# Refining an antibody Fv against a DUF5666 protein

The target is a DUF5666 domain-containing protein from an Acidobacteriota bacterium, possibly just one domain of it. The binder is a 232-residue antibody Fv. All structures and outcomes here come from computational prediction, so real binding may differ.

Target sequence: MLLPAVAAAHGGMREIRGTIQKVDTDSVIVKRVDGNIEAVQLTPSTTYKVGNAAGSRRDLRAGSRVVVHFGRDGKALEIHLPPRK

Starting design: VH: QVQLQQSGAELVRPGTSVKVSCKASGYTFTDYYMQWIKQRPGQGLEWIGVISPDDGTTDYNANFKGKATLTADKSSSIVYMQLSSLTSDDSAVYFCARAEDWFDAIFDYWGQGTTLTVSS VL: DVVMTQTPLSLPVSLGDQASISCSSSQSSFDSDLSRLLHWYLQKPGQSPKLLIYKGSNRASGVPDRFSGSGSGTYFTLKISRVEAEDLGVYFCSQAYGTKRTFGGGTKLEIK

Predicted starting complex, target first:
Amino acid sequence: MLLPAVAAAHGGMREIRGTIQKVDTDSVIVKRVDGNIEAVQLTPSTTYKVGNAAGSRRDLRAGSRVVVHFGRDGKALEIHLPPRK
Amino acid sequence: QVQLQQSGAELVRPGTSVKVSCKASGYTFTDYYMQWIKQRPGQGLEWIGVISPDDGTTDYNANFKGKATLTADKSSSIVYMQLSSLTSDDSAVYFCARAEDWFDAIFDYWGQGTTLTVSS
Amino acid sequence: DVVMTQTPLSLPVSLGDQASISCSSSQSSFDSDLSRLLHWYLQKPGQSPKLLIYKGSNRASGVPDRFSGSGSGTYFTLKISRVEAEDLGVYFCSQAYGTKRTFGGGTKLEIK
């Protein structure tokens, strides 16, 4: 399920936290900690962290905890993942 | 039963370093993350950082980058915190605490604390 | 950085009183996820903190039902319906933000 982007300005960088449900080609589906499902759009500029190390979108996996910081365009600016096990 | 046993109190001079240990028992050491928290006398709690004992990955509060270094020894189930270039501001009780989740502030078991006194 | 503000700093009570402790976050209230990121700890004198309430309203194991947590947006409350001697100590809220964690400054629950 895709949620429409909100066009309103935020009083800082928007963040969501949750668990990855599904990884699509240009998006990741996140079940937020409040239970709502949000489709997060990825861009070529999206950066990834795995623990404290640089990662890539290949590190996105269903079932993984995730923190997403959004850019002003409503798309993922930076995605944080836990250390690999 | 889960237990986190910390090393004993330290009395040190400014400008030196100290290494505090936290020995874990009663659970699978590498399945959980270990946090460190500072508490100055009569004051609140300040998060220092977290380590994944499985691969040694760390993340730090910006206020403690360069001050604190976290390491883990899987074979002994011990996490260490080294504090460098000590000043009187480093005098505090330091706690290790276990967390299941890398990103959250749910700390289900705590060590007994290690008192550090830095005096000239 | 996120600042967690607790009020009051000190809360004198008689045993049997109801107590209410507040915690507010400087993080934006636009994300409803904040309520699920807030946790409460009790530190009794001479002891380590112990988890009391997690994810806003869930009691940790062994915590009596006279403790309840609630809140929304950036404002959160811990209530004790009937204070007992074992409840005395310092209460801390905590919140995760980004990859960081922060604690409130503490509320000391003490006898009048």

Numbering is sequential along each chain. Binder residues are labelled heavy or light, and unlabelled residues belong to the target.

The site combines strand residues, including E15, R17, R32, R65, V67, H69 and H80, with loops carrying V33, D34, G51, N52 and the tail from P82 to K85. Initially, the heavy chain covers the tail and the surface around V67, while the light chain meets E15, R17, V33 and H80. Each candidate is built from the current lead and compared with it.

## 1. Light G98D

Light G98D is predicted to be beneficial. In CDR-L3, the glycine offers backbone hydrogen bonds to E15 and R17. The aspartate trades these for hydrogen bonds to H69 and H80 and packs against H80, while light D31 gains a salt bridge with R14. Histidines can donate hydrogen bonds to a carboxylate, which probably explains the fit. This candidate becomes the current lead.

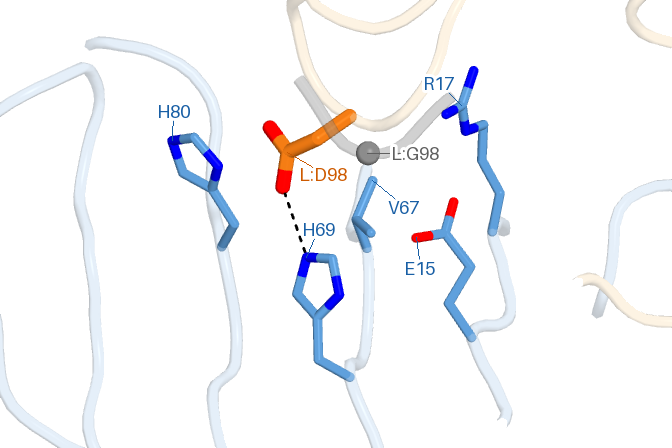
Light G98D, with the old side chain in gray, the new one in orange, and target E15, R17, H69 and H80 in blue. Each close-up shows one of several predicted models, with close polar atoms joined by dashes; a bond that most other predictions lack is treated as absent in the text.

## 2. Light S32E + light L37I

Light S32E + light L37I is expected to help greatly. Where the CDR-L1 serine has no stable contact, glutamate packs against I16 and R32 and forms a salt bridge with R17. The isoleucine rests on R17 as the leucine does, and light D33 gains a backbone hydrogen bond to D34. An acid suits this arginine-rich patch, although neither substitution is tested alone. Both join light D98 in the current lead.

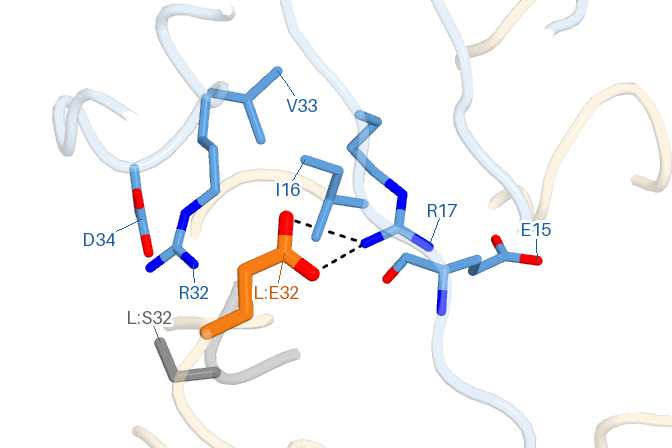
Light S32E near target I16, R17 and R32.

## 3. Heavy T30E + light A96Y

Heavy T30E + light A96Y is predicted to be strongly deleterious. Neither position makes much contact before or after. However, light D98 loses its hold on V67 and H69 and ends up near the like-charged E15. The bulky tyrosine may disturb CDR-L3, though the heavy substitution could contribute. The current lead stays.

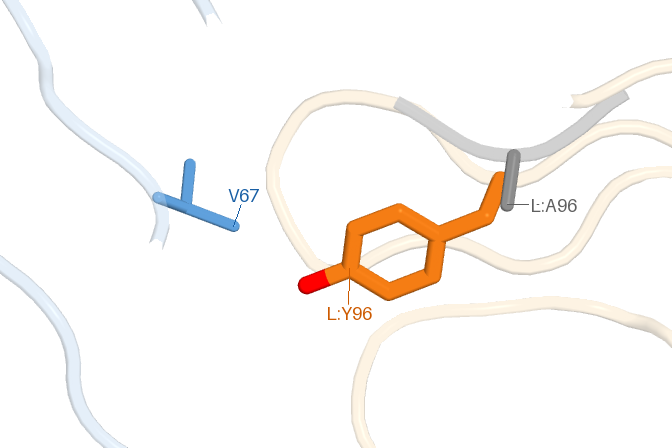
Light A96Y near target V67.

## 4. Light D98E

Light D98E is expected to hurt considerably. Glutamate keeps the hydrogen bonds to H69 and H80, but stops packing on V67 and H80 and brings its charge close to E15. The extra methylene seems to fit poorly, showing that length matters even when charge is preserved. The aspartate is retained.

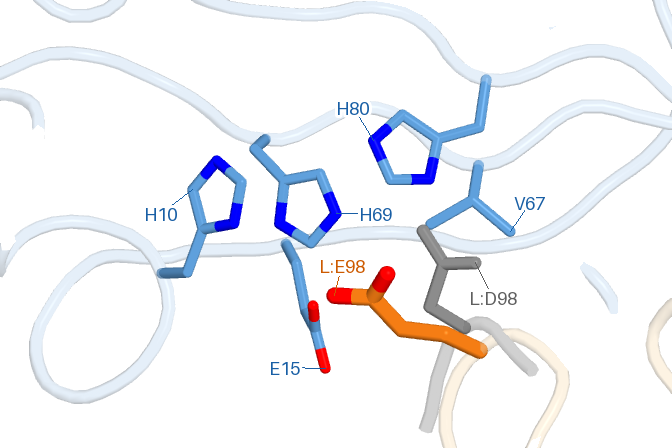
Light D98E among target E15, V67, H69 and H80.

## 5. Light R36N + light D98G

For light R36N + light D98G, the prediction is strongly deleterious. The asparagine keeps the arginine's contact with V33 but not with D34. Glycine restores the backbone bonds to E15 and R17 at the expense of both histidines, and light E32 loses its salt bridge to R17. Undoing the first substitution plausibly explains part of the loss. Neither change is kept.

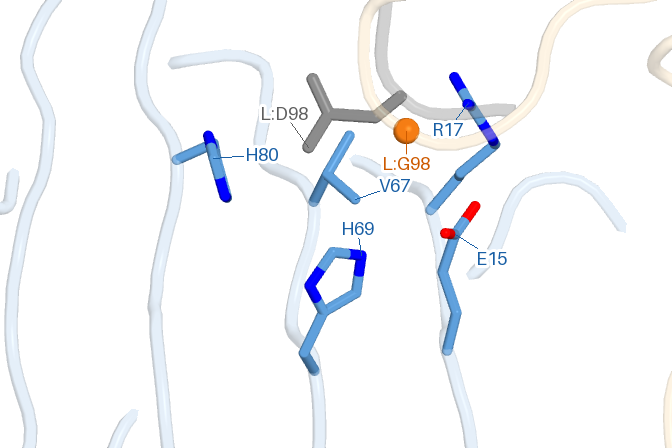
Light D98G with target E15, R17, H69 and H80.

## 6. Heavy T57S + heavy F103V

Heavy T57S + heavy F103V is expected to hurt badly. In CDR-H3, the phenylalanine spans R65, V66, V67, H80, L81 and P82, whereas valine reaches only R17 and R65. In CDR-H2, serine keeps the threonine's contact with P83 but gives up G51 and N52. The pose shifts, perhaps because the smaller side chains leave space unfilled. The current lead stands.

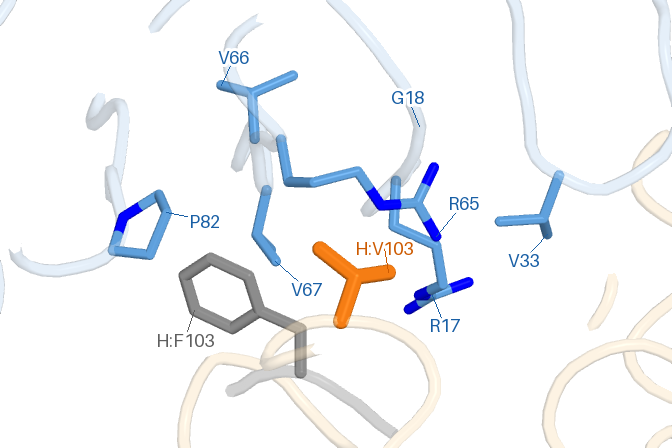
Heavy F103V near target R17, R65, V67 and P82.

## 7. Heavy W102F + light D98F

Heavy W102F + light D98F is predicted to be markedly deleterious. Heavy F102 covers P82 and P83 as the tryptophan does, and adds G51. Light F98 still packs on V67, H69 and H80, but its ring cannot replace the aspartate's hydrogen bonds. That loss is a likely cause, though CDR-H2 contacts also rearrange. The pair is dropped.

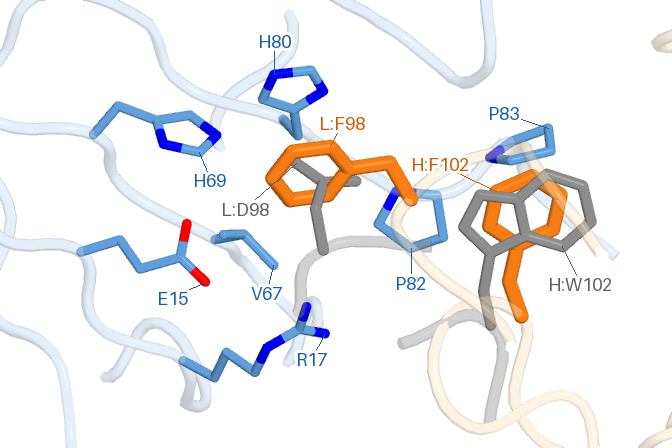
Light D98F and heavy W102F with target H69, H80, P82 and P83.

## 8. Heavy D55M + heavy D59Q

A large deleterious effect is predicted for heavy D55M + heavy D59Q. Both CDR-H2 aspartates only graze the target. Glutamine remains peripheral, while methionine packs on R84 and K85 and bonds to K85 backbone to backbone. Meanwhile, heavy S52 leaves P83, heavy T57 leaves G51, and heavy T58 loses its backbone bond to N52. The new contacts apparently fail to compensate, and the current lead remains.

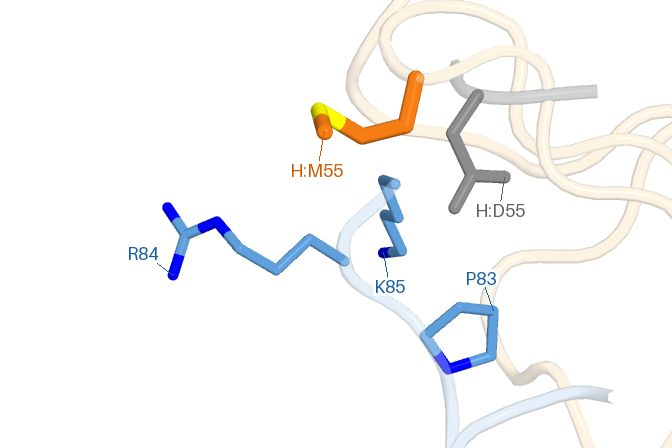
Heavy D55M beside target P83, R84 and K85.

## 9. Heavy S52D + light D33Y

Heavy S52D + light D33Y is expected to do substantial harm. In the current lead, the serine sits against P83 and the aspartate makes a backbone hydrogen bond to D34. The candidate cannot be placed reliably on the target, so its contacts offer no explanation. It is set aside.

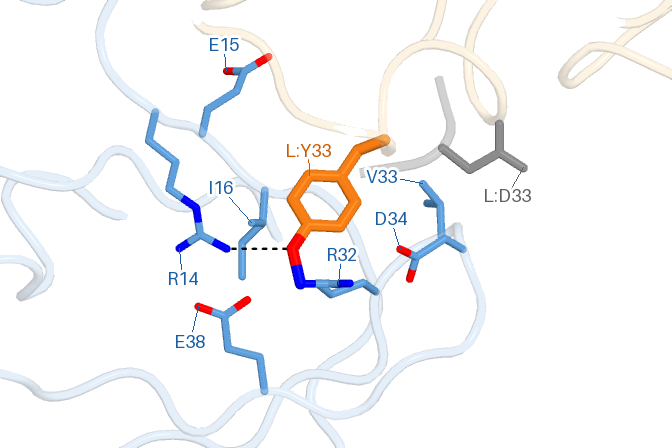
Light D33Y with target R32, V33 and D34.

## 10. Light E32Q + light D33E

Light E32Q + light D33E is predicted to be highly deleterious. The neutral glutamine leaves I16, R17 and R32 to rest on D34, while light E33 loses the backbone bond to D34. This stretch keeps its net charge, suggesting that the acid's exact placement matters. Both substitutions are discarded.

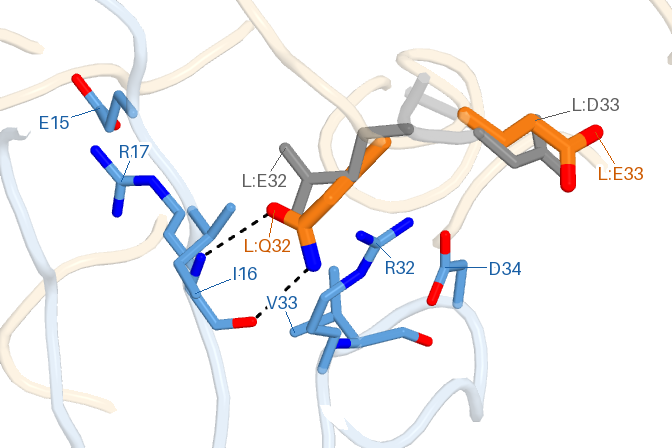
Light E32Q and light D33E near target I16, R17, R32 and D34.

## 11. Heavy Y33Q

On its own, heavy Y33Q is expected to hurt a great deal. The CDR-H1 tyrosine packs on P83, whereas glutamine finds no lasting partner. Heavy D31 swaps its backbone bond to K85 for a salt bridge, evidently without making up the difference. Aromatic rings stack well against proline, which probably favors the tyrosine. It stays.

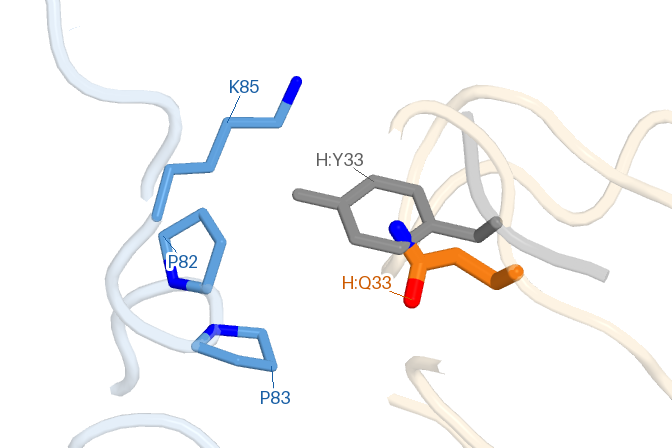
Heavy Y33Q near target P82, P83 and K85.

## 12. Heavy S52D + light D98F

Combining heavy S52D + light D98F is predicted to be strongly deleterious. Heavy D52 keeps the contact with P83 and adds a salt bridge to K85. Light F98 packs on M13 and H69 and makes backbone bonds to E15 and R17, abandoning the hydrogen bonds to the histidines. Light E32 also switches its salt bridge from R17 to R32. Neither substitution is isolated, and neither is adopted.

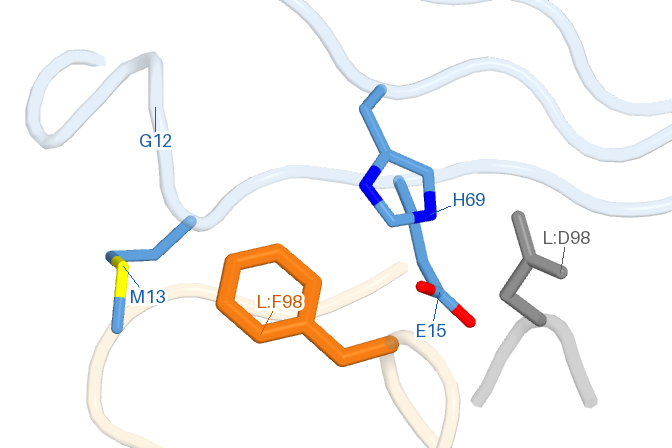
Light D98F near target M13, E15 and H69, with the old binder laid onto the new pose.

## 13. Heavy F103W

Heavy F103W is expected to hurt severely. Tryptophan retains most of the phenylalanine's contacts, missing V66. Farther away, light I37 loses R17, light D98 loses V67, and light D33 loses its bond to D34. The larger ring may nudge the light chain out of position. Phenylalanine is retained.

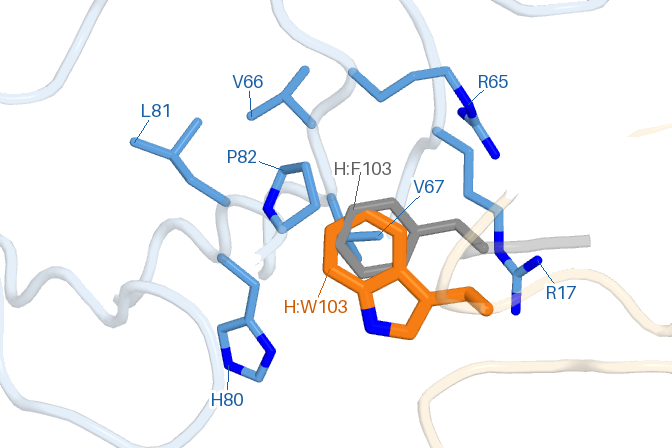
Heavy F103W against target R65, V67, H80, L81 and P82.

## 14. Heavy T58V + light L34A

The prediction for heavy T58V + light L34A is deleterious. Valine preserves the threonine's backbone bond to N52, and alanine gives up only a glancing contact with R17. Nearby, light D31 loses its salt bridge to R32 and light R36 leaves D34. The leucine may support CDR-L1, but the direct contacts explain little. The current lead is unchanged.

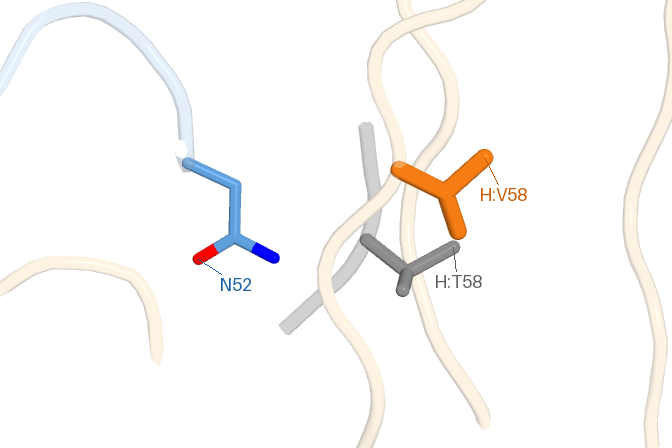
Heavy T58V beside target N52.

## 15. Light Y97L

Light Y97L is predicted to be very deleterious. The tyrosine only brushes E15 and R17, and leucine actually packs on E15. Yet light E32 loses its salt bridge to R17, and light D33 and light R36 lose their contacts with D34. The tyrosine may therefore act indirectly, by positioning CDR-L1. It is kept.

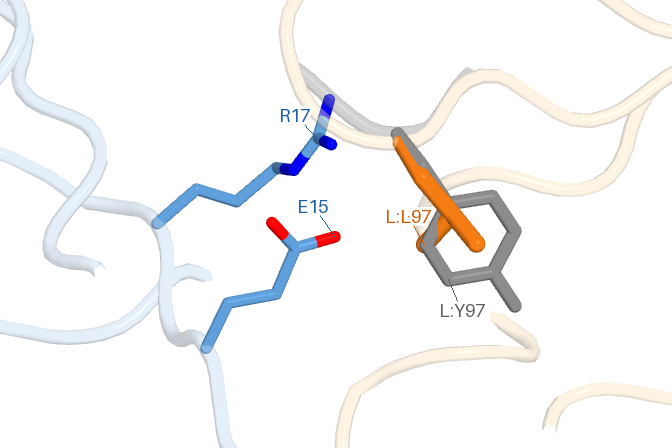
Light Y97L near target E15 and R17.

## 16. Heavy D55N + heavy F103A

Heavy D55N + heavy F103A is expected to hurt heavily, and the model finds no dependable binding pose. The aspartate is marginal to the interface, whereas the phenylalanine covers a broad surface around V67. Removing the ring is the likelier cause, although the pairing leaves this uncertain. The current lead holds.

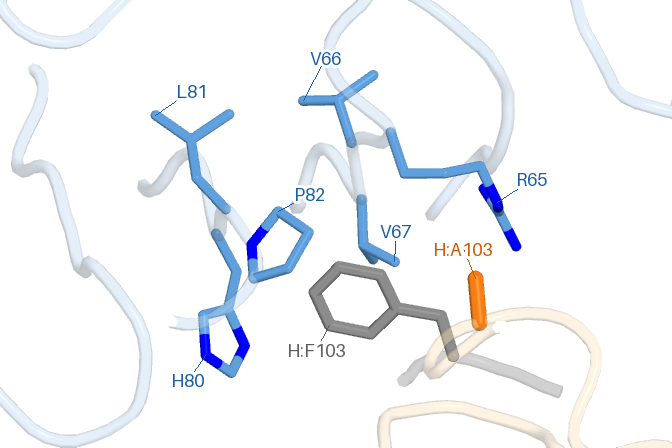
Heavy F103A with target R65, V67, H80 and P82, the variant laid onto the earlier design's pose.

## 17. Light D98Q

Light D98Q has a strongly deleterious predicted effect. Glutamine makes only faint contact with E15, R17 and H69, losing the aspartate's hydrogen bonds and packing. The salt bridges from light D31 to R32 and light E32 to R17 also disappear. A longer, neutral amide seems a poor match for the histidine pair, so aspartate stays.

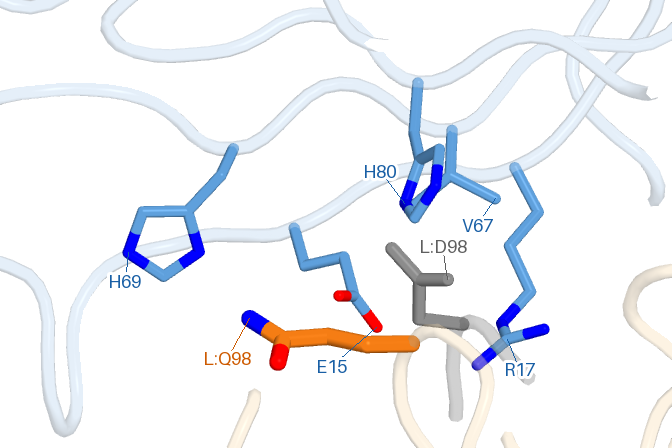
Light D98Q among target E15, R17, H69 and H80.

## 18. Heavy D55R

Heavy D55R is expected to hurt substantially. Unlike the peripheral aspartate, arginine packs on R84 and K85 and bonds to the K85 backbone, but it puts positive charge beside R84. The pose shifts, and heavy S52 and heavy T57 lose P83 and G51 respectively. Methionine comes with similar losses, so length may matter as well as repulsion. The substitution is not kept.

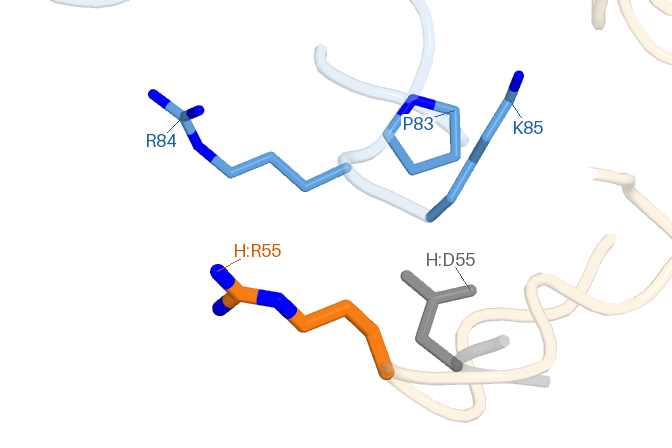
Heavy D55R beside target P83, R84 and K85.

## What this target wants from a binder

The best design is candidate 2, carrying light G98D + light S32E + light L37I. It is predicted to be far better than the start, with a confidently modelled interface.

Final design: VH: QVQLQQSGAELVRPGTSVKVSCKASGYTFTDYYMQWIKQRPGQGLEWIGVISPDDGTTDYNANFKGKATLTADKSSSIVYMQLSSLTSDDSAVYFCARAEDWFDAIFDYWGQGTTLTVSS VL: DVVMTQTPLSLPVSLGDQASISCSSSQSSFDEDLSRILHWYLQKPGQSPKLLIYKGSNRASGVPDRFSGSGSGTYFTLKISRVEAEDLGVYFCSQAYDTKRTFGGGTKLEIK

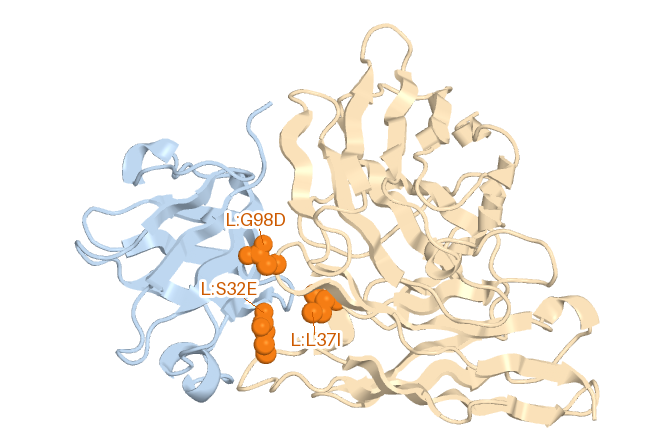
The final complex, with the target pale blue, the binder pale orange, and side chains that differ from the start as orange spheres.

On the light chain, the predictions favor precisely placed acids. Light D98 pairs a short carboxylate with H69 and H80, and every alternative tried there fares worse. Light E32 pairs with R17, which light I37 also packs against, while light D31 engages R14 and R32. Light Y97 appears worth keeping despite its slight direct contact.

On the heavy chain, they favor aromatic packing: heavy F103 across the surface around V67, and heavy Y33 and heavy W102 against the tail's prolines. Heavy D101 adds a salt bridge to R65, and heavy T57 covers G51, N52 and P83.

The predictions argue against resizing heavy F103, bringing an acid close to E15, or placing a long, positive side chain at heavy position 55. A new contact is a poor guide by itself, since several candidates that gain one lose established contacts elsewhere.